# Tuning a nanobody against an HPF/RaiA family protein

The target is an HPF/RaiA family ribosome-associated protein from Betaproteobacteria: MQIKIQIKGLPRAAKLRRLAAHKIDLALARYAHAIQEASIRLDDINGPDRGGVDKLCCVVLRMKDNSILVIEELGSDIAQVIGRVADRLHQSVARQLSRIIGVDRNGIRPSLAASAA

The starting binder is a nanobody (VHH): QVQLQESGGGLVQPGGSLRLSCAASGFISPASSLSWVRQAPGEGREWVSGIELAFDKTDYADSVKGRFTIARDNVKNTLYLLMDSLKSDDTAVYYCAKSRPYSNPRDLSLIDSWGQGTQVTVSS

Predicted complex (target, then binder):
Amino acid sequence: MQIKIQIKGLPRAAKLRRLAAHKIDLALARYAHAIQEASIRLDDINGPDRGGVDKLCCVVLRMKDNSILVIEELGSDIAQVIGRVADRLHQSVARQLSRIIGVDRNGIRPSLAASAA
Amino acid sequence: QVQLQESGGGLVQPGGSLRLSCAASGFISPASSLSWVRQAPGEGREWVSGIELAFDKTDYADSVKGRFTIARDNVKNTLYLLMDSLKSDDTAVYYCAKSRPYSNPRDLSLIDSWGQGTQVTVSS
């Protein structure tokens, strides 16, 4: 899985790149077969810290069926924001994969009769 | 709100070249695309070229393939259109445009921000 990382307006970009790459790669590891590529954006969208819910982590995934999934979080601490995005990723990818192939997996595998019961 | 400002248009002879610029201000979601769209007098708008912001994947209308190049400077938040081998049919107002996230960039109805436009005139 190829990961592209863009960082704007944040100090210690090399350290943040390593942290984001590590956290996001671990979060997506069991779904890597279904993901074509990932883009991570880390940004300080307001610059001067004045009350500070202004650090962004936005992950865009292109799935192998060419669908797009986006997870983004804002917060005052970019490391915590990255952590929250990583925590959400595996759940959101699972839901997205269920919608894309989920008629075959969720609607059929639990049984059509069970959904009526 | 995203603001888009084009520049670099002008008068050029057939076979000439121009570089258009689009300065973007404000946050643009990485799930969006930036595009160039043109409109000749009395005609509808025509999508010319686009770039996906998340992956830098470029695409072109058949009418400009091989002659136009789209490029982006992430640091300056600027979109470019390098136009070579210009023809009289390329005369139009050229707009910088931003698509909604998750949308087909060729579908002009899904564009949520437009620049003011810059005139390109290819004299015969």

The site lies mostly on the target's strands, where hydrophobic Leu56, Val60, Ile68 and Val70 mix with charged Glu37, Arg41, Arg62 and Glu72. All structures and outcomes here are predictions, with no binding measurements behind them.

Each trial mutates the binding loops (CDR1, CDR2 and CDR3) of the template, meaning the best design so far, and is compared with it. Numbering is sequential along each chain and follows no antibody scheme.

## Trial 1: alanine 31 to tyrosine

What does a large aromatic side chain do in CDR1?

Result: The mutation comes out behind in the prediction. Neither version docks reliably, so contacts cannot explain why.

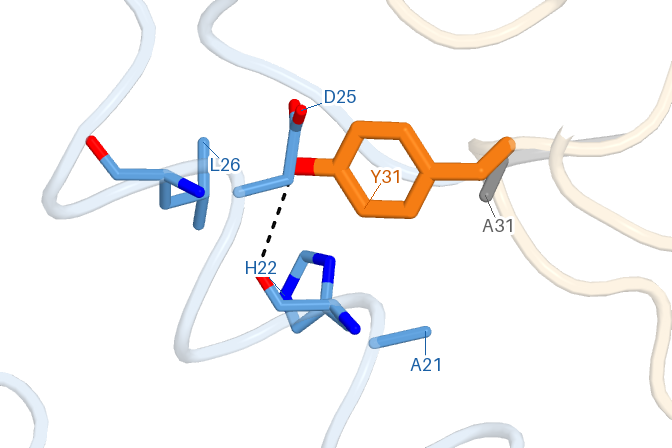
Alanine 31 to tyrosine near target Ala21, His22, Asp25 and Leu26, with the old binder laid onto the new pose (old side chain gray, new orange, target residues blue). In every panel, a dashed line is a polar contact in that particular model; the discussion ignores those that don't recur across predictions.

## Trial 2: leucine 53 to phenylalanine, alanine 54 to glutamate, tyrosine 102 to phenylalanine

What if CDR2 gains a ring and a charge while CDR3 loses a hydroxyl?

Result: The combination is computed to be unfavorable. The binder's placement stays uncertain, and no single mutation can be blamed.

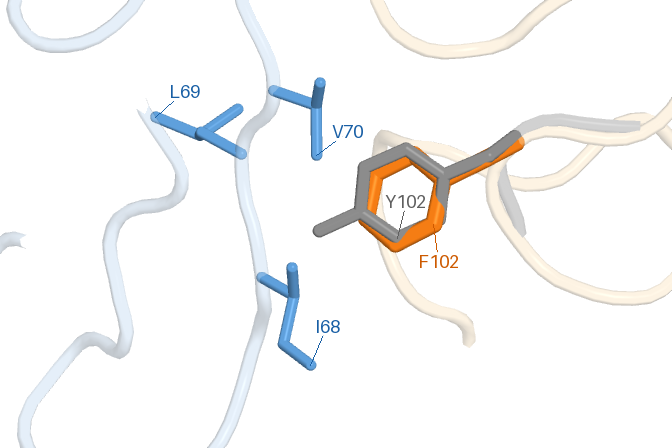
Tyrosine 102 to phenylalanine near target Ile68, Leu69 and Val70, with the old binder laid onto the new pose.

## Trial 3: proline 30 to aspartate

Can an acid replace the rigid proline of CDR1?

Result: This variant is predicted to bind more weakly. There is still no dependable interface to interpret.

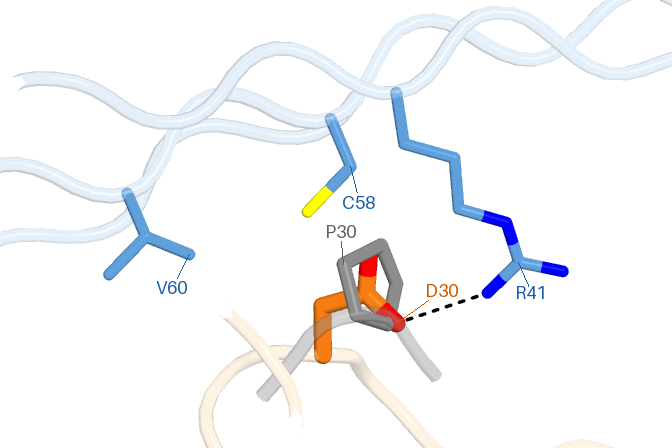
Proline 30 to aspartate near target Arg41, Cys58 and Val60.

## Trial 4: isoleucine 28 to valine, aspartate 56 to leucine, tyrosine 102 to leucine

How does one aliphatic substitution in each loop fare?

Result: Together they are expected to hurt. Docking remains unresolved, and the starting design is still the template.

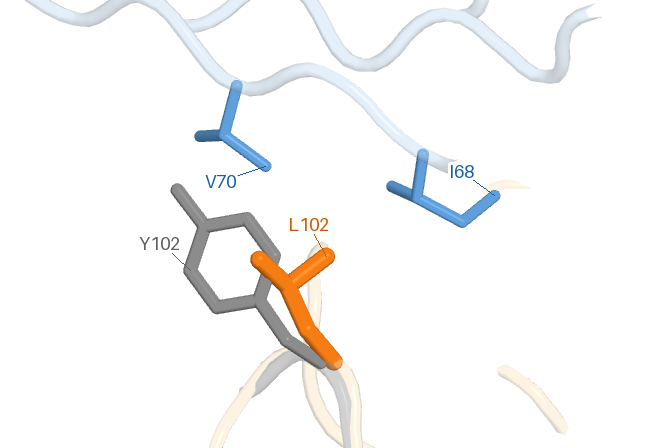
Tyrosine 102 to leucine near target Ile68 and Val70.

## Trial 5: tyrosine 102 to threonine

What happens with a small polar residue at this CDR3 position?

Result: It comes out far ahead in the prediction and becomes the template. The binder now takes a well-defined position, although its Thr102 only grazes target Ile68. So light a contact suggests that the gain comes from removing an obstructive ring.

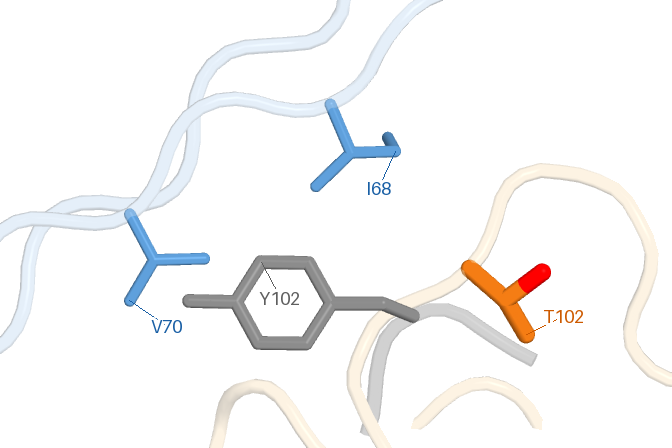
Tyrosine 102 to threonine near target Ile68 and Val70.

## Trial 6: proline 30 to asparagine, phenylalanine 55 to methionine, threonine 102 to glutamate

What follows from more flexible residues in all three loops?

Result: Predicted binding is far weaker, and the defined docking is lost. In the template, binder Pro30 rests against target Arg41, Leu56 and Cys58, while binder Phe55 covers target Glu37, Ala38, Ser39, Val60 and Arg62. Losing either ring could be costly, as could a charge beside target Ile68.

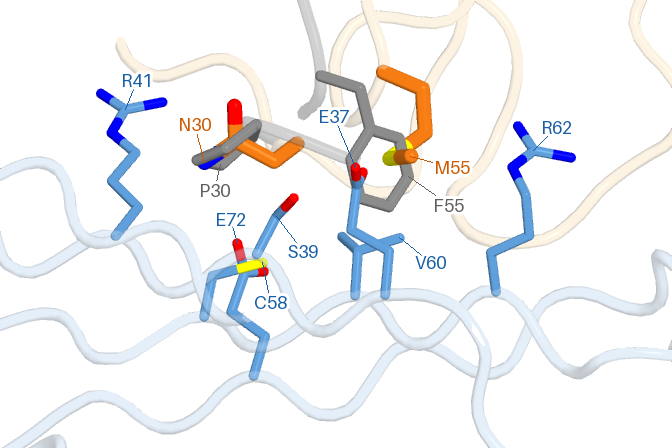
Phenylalanine 55 to methionine and proline 30 to asparagine, with target residues including Glu37, Arg41, Val60 and Arg62.

## Trial 7: serine 33 to isoleucine

Does a branched hydrophobic residue suit this CDR1 position?

Result: The mutation is expected to help and is carried forward. Neither residue keeps contact with the target, so the effect may be indirect, perhaps through support of the loop.

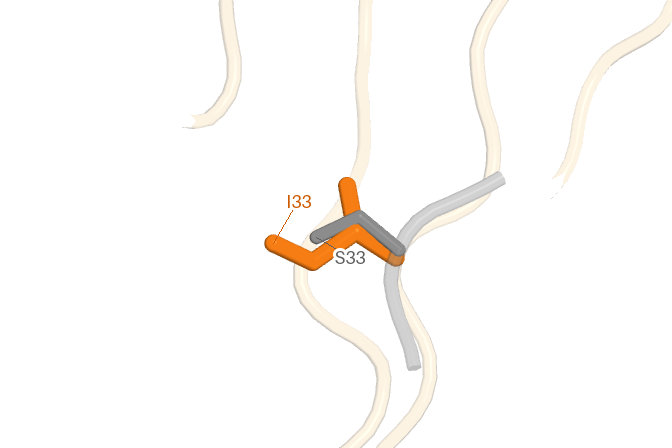
Serine 33 to isoleucine, with no target residue close enough to draw.

## Trial 8: phenylalanine 27 to valine, proline 101 to lysine, threonine 102 to valine

What if CDR1 sheds a ring while CDR3 gains a charge and loses a hydroxyl?

Result: The set is computed to be strongly unfavorable. Binder Phe27 lies against target Ile45 and Leu56, whereas valine reaches only Ile45. Binder Lys101 trades proline's contact with target Val70 for Ile68 and approaches target Arg62, which probably repels it. Binder Val102 brushes target Ile68 as threonine does.

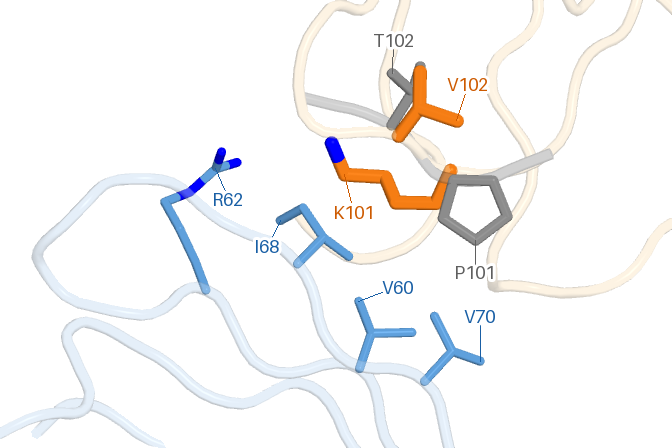
Proline 101 to lysine and threonine 102 to valine near target Val60, Arg62, Ile68 and Val70.

## Trial 9: proline 101 to histidine

How does histidine alone fare at this CDR3 position?

Result: The prediction is essentially unchanged, and proline stays. Histidine meets target Val60 and Ile68 instead of Val70, apparently an even exchange.

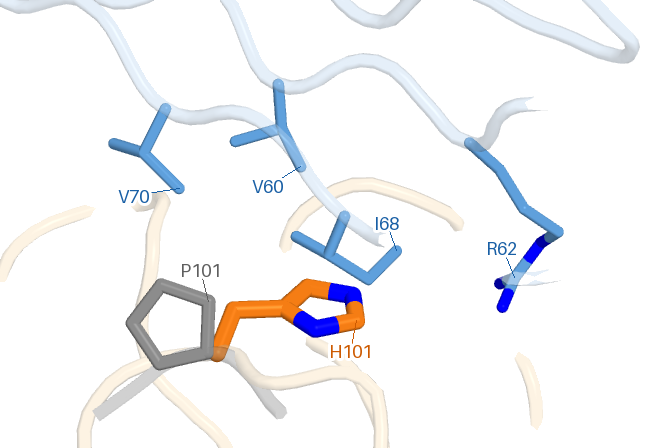
Proline 101 to histidine near target Val60, Arg62, Ile68 and Val70.

## Trial 10: lysine 57 to arginine

Does the kind of positive side chain matter here in CDR2?

Result: The two come out about level in the prediction, so lysine remains. Both form a salt bridge with target Glu37 and sit near the like charge of target Arg62. Binder Phe55 loses its contact with that arginine at no evident net cost.

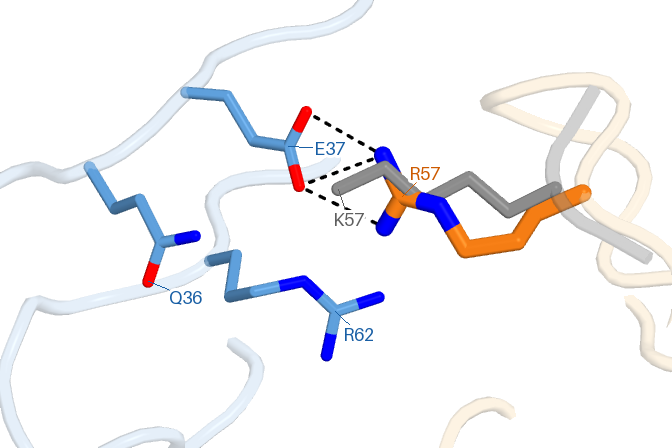
Lysine 57 to arginine near target Gln36, Glu37 and Arg62.

## Trial 11: proline 30 to alanine, leucine 53 to serine, threonine 102 to arginine

What comes of trimming side chains in CDR1 and CDR2 while enlarging one in CDR3?

Result: The variant falls far behind in the prediction. Binder Ala30 keeps target Arg41 but loses Leu56 and Cys58. Binder Ser53 skims target Gln6 instead of Arg41, and binder Arg102 gives up the light touch on target Ile68. Lost proline packing is a plausible cause, though not an isolated one.

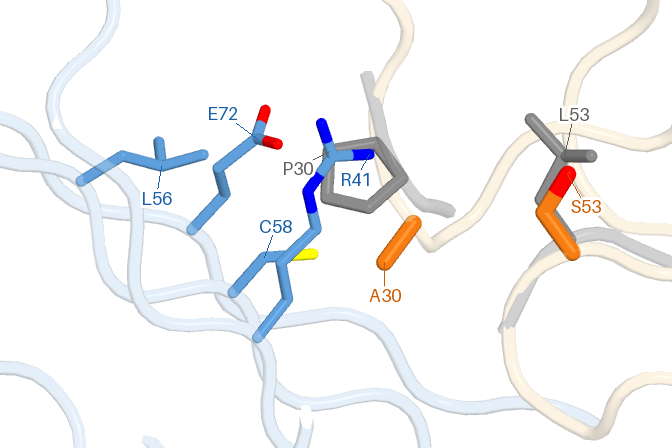
Proline 30 to alanine and leucine 53 to serine near target Arg41, Leu56, Cys58 and Glu72.

## Trial 12: glutamate 52 to isoleucine

Can a hydrophobic residue stand in for this CDR2 acid?

Result: The mutant is predicted to bind much more weakly. Binder Glu52 forms a salt bridge with target Arg62, while isoleucine makes no lasting target contact. As a lone mutation, this is good evidence that the charge pair matters.

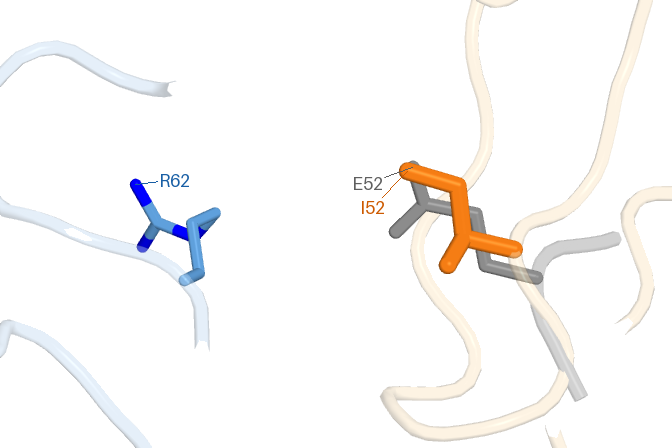
Glutamate 52 to isoleucine near target Arg62.

## Trial 13: isoleucine 33 to valine

Does one carbon fewer make a difference in CDR1?

Result: Predicted binding hardly moves, and the template keeps isoleucine. Neither side chain steadily touches the target, and either branched residue seems to serve.

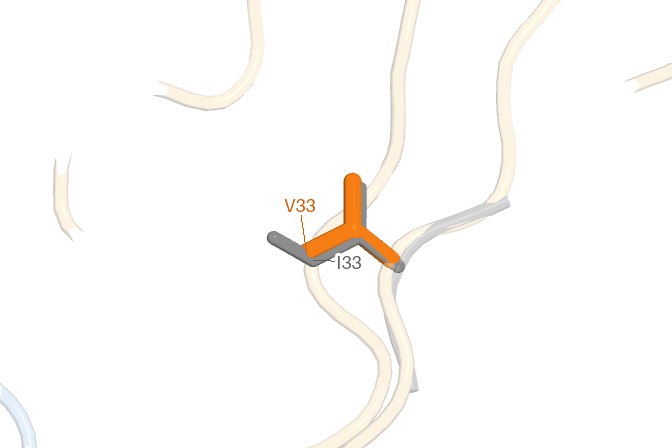
Isoleucine 33 to valine, with no target residue close enough to draw.

## Trial 14: isoleucine 33 to valine, proline 101 to isoleucine, serine 103 to arginine

What if that valine comes with a hydrophobic and a basic residue in CDR3?

Result: The trio is predicted to bind more tightly and becomes the template. Binder Ile101 settles against target Val60 and Ile68, a good chemical match, where proline meets Val70. Binder Arg103 keeps serine's faint contacts with target Asn66 and Ile68 and also brushes Asp65 and Ser67. Since valine alone is neutral, the gain probably comes from one or both CDR3 mutations.

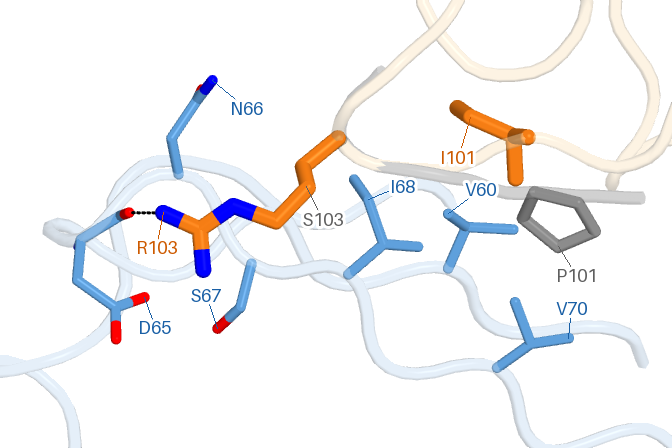
Proline 101 to isoleucine and serine 103 to arginine, with target residues including Val60, Asp65, Asn66 and Ile68.

## Trial 15: leucine 53 to glutamine, lysine 57 to arginine, arginine 106 to serine

How do an amide and an arginine in CDR2 combine with one less charge in CDR3?

Result: These mutations are expected to hurt. Binder Gln53 loses leucine's slight contact with target Arg41. Binder Arg57, like lysine, is near the positive charge of target Arg62, and now presses against it. Binder position 106 has no stable target contact either way, while binder Arg103 fits more closely against target Asn66. These shifts point to no clear cause.

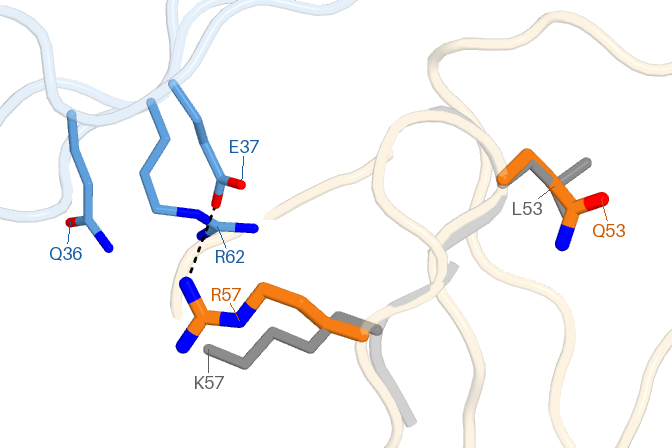
Lysine 57 to arginine and leucine 53 to glutamine, with target Gln36, Glu37 and Arg62.

## Trial 16: threonine 102 to serine

Does this CDR3 residue need its methyl group?

Result: The mutation is computed to be about neutral, and threonine stays. Both residues just reach target Ile68, consistent with a position where being small matters more than packing.

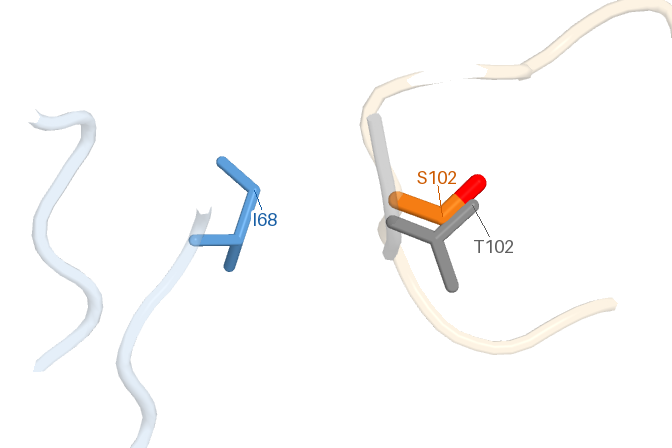
Threonine 102 to serine near target Ile68.

## Trial 17: serine 29 to tyrosine, proline 30 to tryptophan, alanine 31 to serine

What happens when three consecutive CDR1 residues grow?

Result: The variant comes out behind in the prediction and is not kept. Binder Ser29 hydrogen-bonds to target Glu72, which tyrosine only grazes. Binder Trp30 keeps target Arg41 and Cys58, exchanges Leu56 for Gln6, and hydrogen-bonds to Ser39. Binder Ser31 retains target Val70 and adds a hydrogen bond to Glu72. The new bonds apparently do not repay the loss of the original fit.

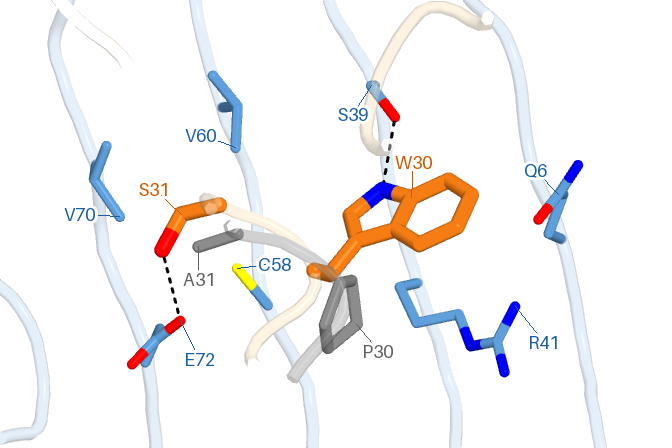
Proline 30 to tryptophan and alanine 31 to serine, with target residues including Gln6, Ser39, Arg41 and Glu72.

## What this target wants from a binder

The best design overall is the template from trial 14: QVQLQESGGGLVQPGGSLRLSCAASGFISPASVLSWVRQAPGEGREWVSGIELAFDKTDYADSVKGRFTIARDNVKNTLYLLMDSLKSDDTAVYYCAKSRITRNPRDLSLIDSWGQGTQVTVSS

It comes out far ahead of the start in the prediction, with a confidently modelled interface. It carries serine 33 to valine, proline 101 to isoleucine, tyrosine 102 to threonine and serine 103 to arginine.

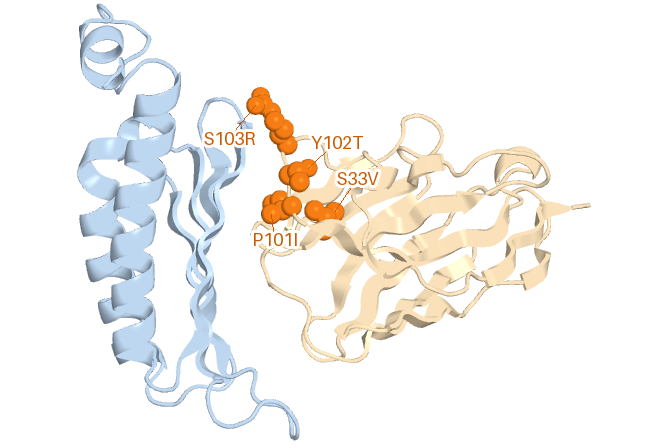
The final complex, with the target pale blue, the binder pale orange and side chains that differ from the start as orange spheres.

In CDR2, the predictions favor an acid at binder position 52, paired with target Arg62. Nearby, the binder's aromatic Phe55 spreads over the strands, its Ala54 touches target Val60 and makes a backbone hydrogen bond to target Ser39, and its Asp56 forms a salt bridge with target Lys4.

In CDR1, they favor keeping binder Phe27 against target Ile45 and Leu56, binder Ser29 bonded to target Glu72, binder Pro30 against target Arg41, Leu56 and Cys58, and binder Ala31 against target Val70. Much of this evidence comes from combined mutations. Away from the target, binder position 33 does well with isoleucine or valine.

In CDR3, they favor a small polar residue, threonine or serine, at binder position 102. A hydrophobic Ile101 facing target Val60 and Ile68, together with binder Arg103, completes the loop's preferred set.

The clearest things to avoid, by these predictions, are tyrosine at binder position 102 and loss of the Glu52 salt bridge. Replacing binder Pro30, removing the rings of Phe27 or Phe55, and placing lysine at position 101 beside target Arg62 also look risky.